# Shaping a minibinder for an ABC transporter substrate-binding protein

How can one small protein satisfy a site that mixes greasy side chains, charged groups and glycine-rich loops with exposed backbone? That is the problem posed by this target, an ABC transporter substrate-binding protein from Burkholderiales.

Target sequence: MKHMLLMALASLSVAATPAMAEAYPDKQVRIIVGYPPGGASDIVARLVAKDLEEMNKQAFVVENKPGVGGMLSLSTVTRSPADGYVLGLGVSGTLVTGPHLQKNQLYAPKTDFAPVSMIAKVPMVLLAGPGLTQNSVKDLIAQAKAKPGDMTFASGAQAFELALQLLNHSADVQITSASYKGGAAASIDVIAGRVPIMIDSIGAQLSNIKDGKLRPLAVLDSERSPVLPEVPTMQEAGVTDYDAVGWIALLAPKGTPSDVVAKLNKQINQIVERPEFKDKLMSLGFQPEGSTPEGLQRTINVDYDKWGEVVRNSGMAAN

Starting 65-residue binder: MNYDDDFFDKLFEGFPEEVKEVYKEVLRDMRDKGDPNFEAFVSYHKDGHLIDFEELGVPSYLPRR

The predicted pose of the binder on its target:
């Protein structure tokens, strides 16, 4: 009788633990974005929020909280209740690059979140102008090794500088950067032949690639781009373990129930596979791509350590 | 002020057509819902900001047409 009562109570305990995700969300959900209304990540957040609202019959409201290079928004998320009603839009800049360049840590990117899913990537490409006669990464590296410090790179941004420094480290070369205010300014000098190479997003330079003004030597993702299928990866070209890509992801506070995370993960992965959603993001220069929560955690861990090493080895100082 | 499609077409003048249609969709949704950030979104693009990815640590942008 005692053992049957204990088994019945254990069965009732299991039966009395309803799936929290089935009722979630039963009210408005907030998505905190660390950038101004109208910027690229804000647009992605609003497109995702609209589709989530339609799927859940609850508002998903974007709230903009800029500051500290977007990191103030994620600091707010870490202090929010871990119940799924406050989420954050995380980007590679706020999770895996910018933290290494900050004097004071606002959060621990590897441990302070419950990752939900990747949403999109921003693939990058190594581009040559008429100032480079080589047509392959292999030949570019051979030239850079033959004359250390002689080859120059038109650096349009911090992320492109980091991607160059990863190349210098991975290939044991000494390519020198010249700084520009954005990829558009850098491309003018590369197209003119004054500087031989640059890195930019594929989307930003696709028209110049199509017109033959810039020659794509390699994509910086671990996989080829569907819009440049004949262009090898850096890894295929012999730069082993090279991967430099921007990304956007959805995050929840640490301790958010796993069934809430799983429901949101499933919904995000359904949204990113929708043809209409893909078309919108691709027109903006994003590559839509979901993940598992564990896959996103692995991406955060790997990229955080990689960019930390690049920052230390390059001599880029925290300001 | 009438925030109709003619207003949005002028606001995004020079954007590639596919990009313009995405931005217009977002703005129409915000307008129709009374989103408190609608005016800030409009002001961001009135100032001639390019489409950029600066927040991703990859500051690049689609050129205006």
């Amino acid at each position: 009788m005692k053992h049957m009562l204990l088994m019945a109570l254990a069965s009732l305990s299991v039966a009395a633990t309803p799936a929290m995700a089935e009722a979630y969300p039963d009210k408005q959900v907030r998505i905190i974005v660390g950038y101004p209304p109208g910027g690229a990540s804000d647009i992605v957040a609003r497109l995702v929020a609209k589709d989530l609202e339609e799927m859940n019959k609850q508002a998903f409201v974007v709230e903009n909280k800029p500051g500290v290079g977007g990191m103030l928004s994620l600091s707010t998320v870490t202090r929010s209740p871990a119940d799924g009603y406050v989420l954050g839009l995380g980007v590679s800049g706020t999770l895996v690059t910018g933290p290494h360049l900050q004097k004071n840590q606002l959060y621990a990117p590897k441990t302070d979140f419950a990752p939900v899913s990747m949403i999109a990537k921003v693939p990058m490409v190594l581009l040559a102008g008429p100032g480079l006669t080589q047509n392959s990464v292999k030949d570019l590296i051979a030239q850079a090794k033959a004359k250390p410090g002689d080859m120059t790179f038109a650096s349009g941004a911090q992320a492109f500088e980091l991607a160059l420094q990863l190349l210098n480290h991975s290939a044991d070369v000494q390519i020198t950067s010249a700084s520009y205010k954005g990829g558009a300014a850098a491309s003018i000098d590369v197209i003119a032949g004054r500087v031989p190479i640059m890195i930019d997003s594929i989307g930003a330079q696709l028209s110049n690639i199509k017109d033959g003004k810039l020659r794509p030597l390699a994509v910086l993702d671990s996989e080829r781009s569907p819009v440049l299928p004949e262009v090898p990866t850096m890894q295929e070209a012999g730069v082993t373990d090279y991967d430099a890509v921007g990304w956007i992801a959805l995050l929840a506070p640490k301790g958010t129930p796993s069934d809430v995370v799983a429901k949101l993960n499933k919904q995000i992965n359904q949204i990113v596979e929708r043809p209409e959603f893909k078309d919108k993001l691709m027109s903006l220069g994003f590559q839509p791509e979901g993940s598992t929560p564990e896959g996103l955690q692995r991406t955060i861990n790997v990229d955080y350590d990689k960019w930390g090493e690049v920052v230390r080895n390059s001599g880029m100082a925290a300001n | 002020m009438n925030y109709d499609d003619d207003f949005f077409d002028k606001l995004f003048e020079g954007f590639p057509e596919e990009v313009k249609e995405v931005y217009k969709e977002v703005l129409r949704d915000m307008r129709d819902k009374g989103d408190p950030n609608f005016e800030a979104f409009v002001s961001y693009h009135k100032d001639g900001h390019l489409i950029d990815f600066e927040e991703l640590g990859v500051p690049s942008y689609l050129p205006r047409r």

All structures and outcomes here are predictions from a structural model, plausible but untested by experiment. Each step makes several swaps in the template, meaning the best binder so far.

## Step 1: N37E+G48P+L56D

Problem: Binder N37 touches target P37 and hydrogen-bonds to target N64, while binder G48 has no steady contact. Binder L56 rests on target V91, V122, I248 and F286 and bonds to the G93 backbone. What does N37E+G48P+L56D do?

Solution: It is predicted to improve binding and becomes the template. The binder shifts, and its D56 hydrogen-bonds to the backbone of target Q158 and A159, while its P59 meets target F286. Binder E37 still touches target P37, and binder P48 makes no steady contact. Aspartate suits backbone amides, which may help, but no swap is tested alone.

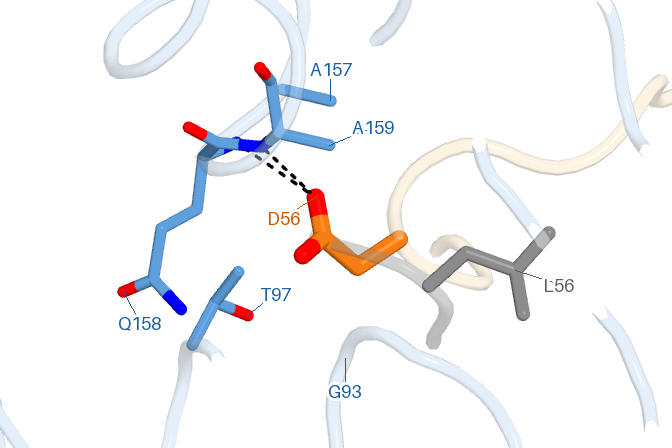
L56D near target G93, Q158 and A159, with the old binder laid onto the new pose, the old side chain gray, the new one orange and target residues blue. The close-ups each come from a single predicted structure, whose polar contacts are dashed; some don't hold up in repeat predictions, and the text doesn't count them.

## Step 2: E25Q+V26F+K33Y

Problem: In binder helix 2, E25 and K33 form salt bridges with target K280 and E53, respectively. Between them, V26 lies against target I43, R46 and L47. How does E25Q+V26F+K33Y fare?

Solution: This set is predicted to impair binding severely, so the template stays. Binder F26 keeps the same partners, but both salt bridges vanish. Lost charge pairing and a bulky ring may together unseat the helix.

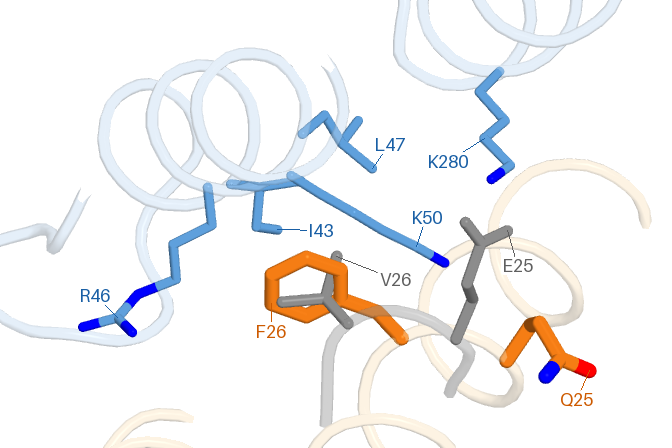
V26F and E25Q beside target I43, R46, L47 and K280.

## Step 3: E18N+K33R

Problem: At opposite ends of helix 2, binder E18 touches target S283 and binder K33 pairs with target E53. What follows from E18N+K33R?

Solution: Predicted binding is about unchanged, and the template is kept. Both new residues retain those partners, arginine presumably because it carries the same charge as lysine.

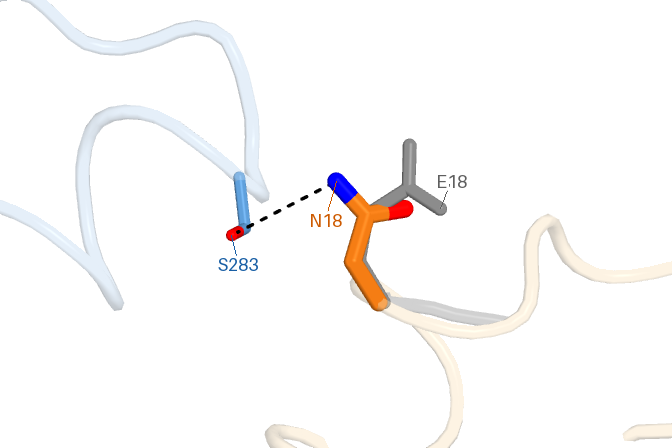
E18N next to target S283.

## Step 4: Y23E+F41L+D56S

Problem: Binder Y23, in helix 2, covers target I43 and L284. Binder F41, in helix 3, covers target P37, G38 and I43, and binder D56 bonds to target Q158 and A159. What happens with Y23E+F41L+D56S?

Solution: The swaps are predicted to impair binding greatly and are dropped. No reliable pose emerges, so the new contacts are unknown. Removing two aromatic rings and placing a charge beside nonpolar target residues is a plausible cause.

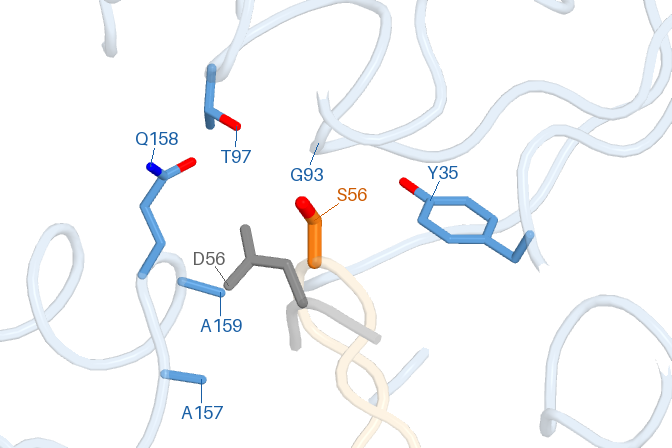
D56S with target T97, Q158 and A159.

## Step 5: Y23G+E37V+D56M

Problem: Binder Y23 sits on target I43 and L284, binder E37 on target P37, and binder D56 on target Q158 and A159. What is the effect of Y23G+E37V+D56M?

Solution: Modelled binding is sharply impaired, and the template stands. The binder cannot be placed with confidence. Glycine may leave a gap and destabilize the helix, while methionine cannot reproduce aspartate's hydrogen bonds.

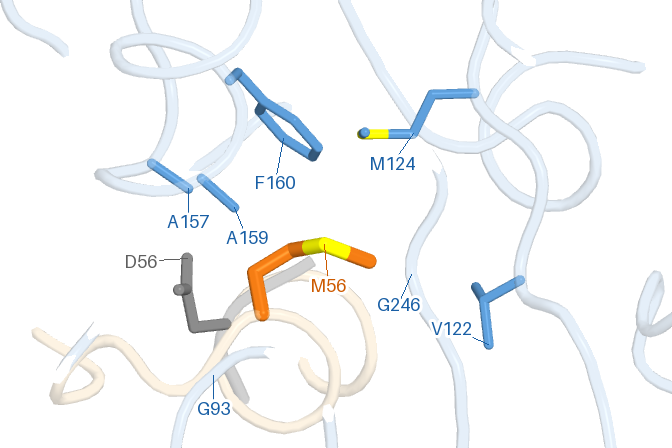
D56M among target G93, V122, A159 and F160.

## Step 6: V22K+F41L+D56S

Problem: Binder V22, in helix 2, nestles against target L47, K280 and L284. Binder F41 meets target P37, G38 and I43, and binder D56 holds target Q158 and A159. Where does V22K+F41L+D56S lead?

Solution: It is predicted to impair binding heavily and is discarded. The pose is too uncertain to read. Lysine seems ill suited to two leucines and another lysine, but F41L+D56S, shared with step 4, could also be responsible.

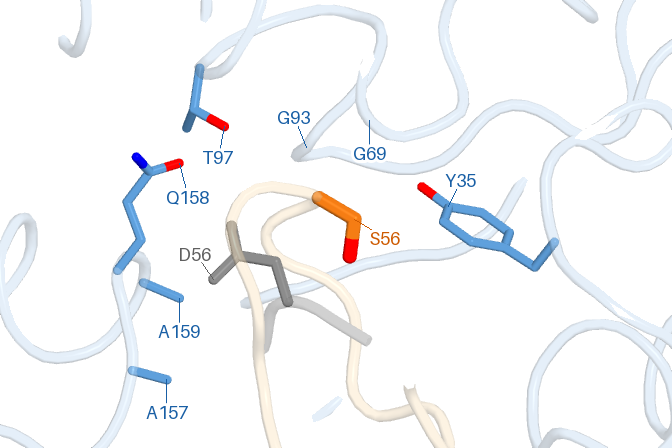
D56S near target Y35, G93, Q158 and A159.

## Step 7: H45F+E55D+P59I

Problem: Binder H45, in helix 3, hydrogen-bonds to the backbone of target G38. In the binder's long terminal loop, E55 touches target Y35 and bonds to target A40 and S41, while binder P59 contacts target V122, G285 and F286. What does H45F+E55D+P59I change?

Solution: The combination is predicted to impair binding and is not kept. The pose shifts: binder F45 touches target G38 without a hydrogen bond, binder D55 loses steady contact, and binder I59 moves to target A159. Aspartate may be too short to replace glutamate here.

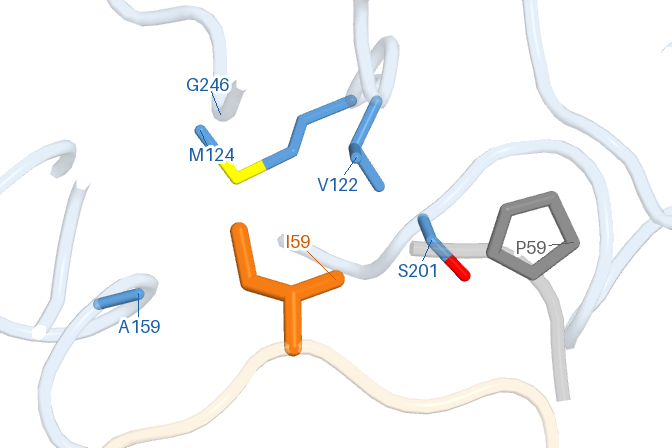
P59I near target V122, M124 and A159, with the old binder laid onto the new pose.

## Step 8: V26S+G57T+R64L

Problem: Binder V26 fits against target I43, R46 and L47. In the loop, binder G57 grazes target V122, A157, A159 and F160, and binder R64 touches target A184. How does V26S+G57T+R64L compare?

Solution: A large impairment of binding is predicted, so the template remains. Binder S26 and T57 only brush the target, although binder L64 reaches target A184, A185 and I188. Serine probably underfills its patch, and threonine may distort the loop, since binder E55 loses its bonds to target backbone.

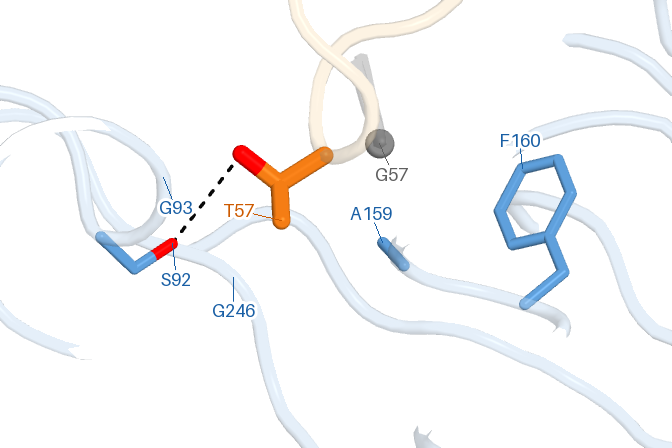
G57T beside target S92, G93, A159 and G246.

## Step 9: H45N+E55S+G57M

Problem: Binder H45 bonds to target G38, binder E55 bonds to target A40 and S41, and binder G57 makes only glancing contact. What comes of H45N+E55S+G57M?

Solution: These swaps are predicted to impair binding and are set aside. Binder M57 gains target A159 and G246, but binder N45 hardly reaches target G38, and binder S55 keeps only target Y35. The shorter polar side chains probably cannot span the former hydrogen bonds.

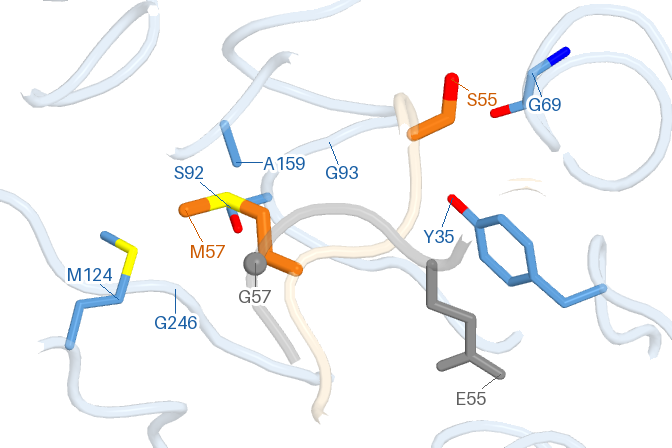
E55S and G57M near target Y35, A159 and G246, with the old binder laid onto the new pose.

## Step 10: Y23L+F41I+E55Q

Problem: Binder Y23 and F41 share target I43, the former also touching target L284 and the latter target P37 and G38. Binder E55 bonds to target A40 and S41. What does Y23L+F41I+E55Q bring?

Solution: Binding is expected to be impaired, and the template is retained. In a shifted pose, binder L23 misses target L284, binder I41 trades target I43 for R46, and binder Q55 has no lasting contact. Glutamine matches glutamate in length, so charge may matter, as may the missing rings.

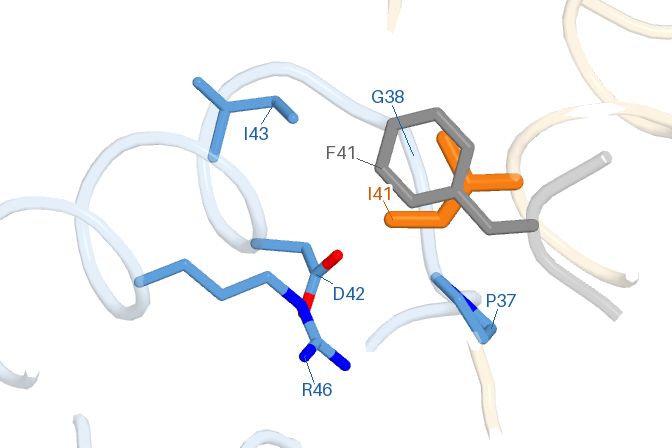
F41I with target P37, G38, I43 and R46.

## Step 11: K33R+V58L+S60V

Problem: Binder K33 pairs with target E53. In the loop, binder V58 touches target F286 and binder S60 skims target A204. What results from K33R+V58L+S60V?

Solution: The trio is predicted to improve binding and is carried forward. Binder L58 now contacts target A40, S41, V122 and I248, while binder R33 and V60 behave like their predecessors. Leucine's longer reach into a largely nonpolar patch is a likely contributor, though it is not isolated.

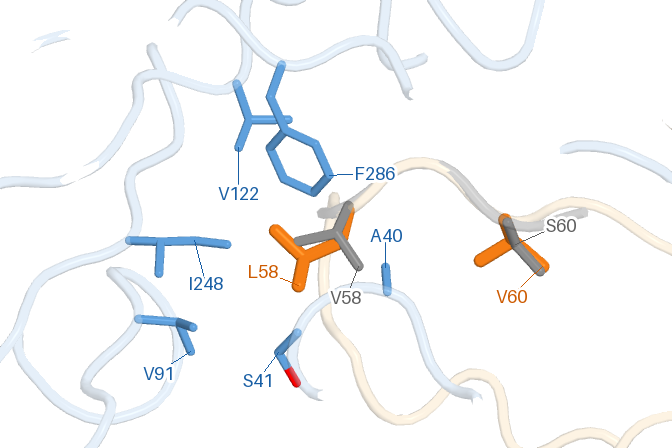
V58L and S60V with target A40, S41, V122, I248 and F286.

## Step 12: F12L+E18N

Problem: Binder F12, in helix 1, has no steady target contact, and binder E18 rests on target S283. How does F12L+E18N affect the design?

Solution: Improved binding is predicted, and both swaps join the template. Binder L12 stays off the interface and binder N18 keeps target S283, so their contacts do not explain the gain. Elsewhere, binder Y23 gains a hydrogen bond to target G38 and binder I51 meets target P36, while some helix 3 contacts lapse. Repacking within the binder is one possibility.

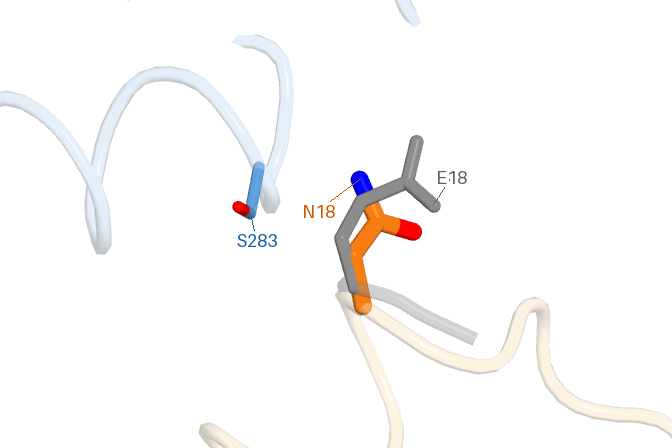
E18N alongside target S283.

## Step 13: Y23L+F53L+E54S

Problem: Binder Y23 bonds to target G38 and covers target I43 and L284. In the loop, binder F53 lies over target G38 and G39, and binder E54 lightly touches target Y35, G156, A157 and G182. What about Y23L+F53L+E54S?

Solution: It is predicted to impair binding and is left behind. Binder L23 keeps only target I43, binder L53 loses steady contact, and binder S54 just grazes target Y35. Flat rings probably cover this glycine-rich surface better than leucines do.

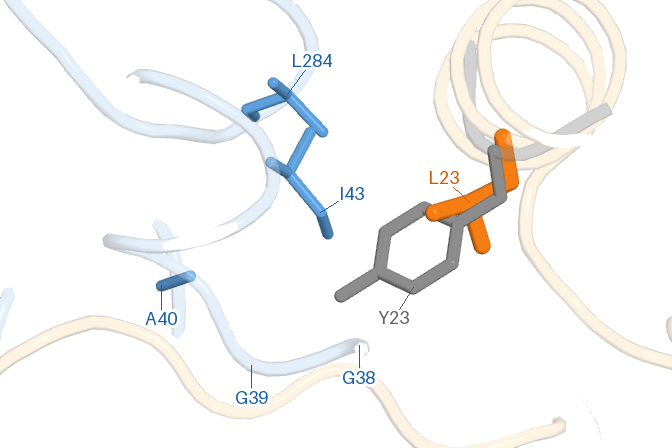
Y23L near target G38, I43 and L284.

## Step 14: F41H+F53Y

Problem: Binder F41 presses on target P37, G38 and I43, and binder F53 on target G38 and G39. What does F41H+F53Y do?

Solution: The pair is predicted to impair binding strongly and is not adopted. Binder H41 keeps target P37 and hydrogen-bonds to target R46 but leaves target G38 and I43. Binder Y53 moves to target P36. The more polar rings may give up nonpolar contact that the new bond cannot repay.

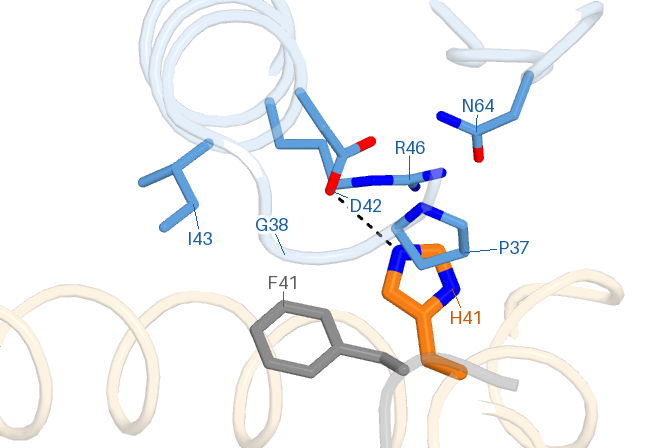
F41H beside target P37, G38, I43 and R46.

## What this target wants

The best design comes from step 12. It carries F12L+E18N+K33R+N37E+G48P+L56D+V58L+S60V and is predicted to bind far better than the start.

Final sequence: MNYDDDFFDKLLEGFPENVKEVYKEVLRDMRDRGDPEFEAFVSYHKDPHLIDFEEDGLPVYLPRR

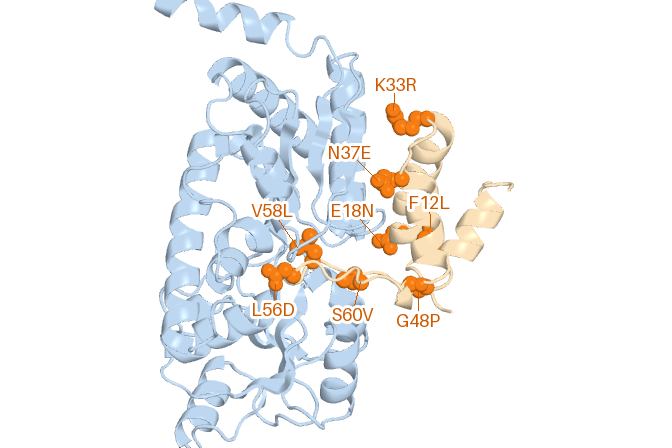
The final complex, with the target pale blue, the binder pale orange and side chains that differ from the start as orange spheres.

Because the swaps come in groups, preferences at single positions are inferences. The predictions favor a nonpolar core over target I43, L47 and L284, built from binder V22, Y23, V26 and F41, with binder F53 covering target G38 and G39. Around it they favor complementary charges: binder E25, D29, R33 and D35 face target K280, K50, E53 and R46, respectively.

In the binder's loop, they favor glutamate at 55 for hydrogen bonds to target A40 and S41, and aspartate at 56 for target T97 and the A159 backbone. Binder L58 and P59 supply nonpolar cover around target V122, I248 and F286.

The predictions argue against combinations that put charged or polar residues into the core, replace its aromatic rings with smaller side chains, remove the flanking salt bridges, or shorten or neutralize binder E55.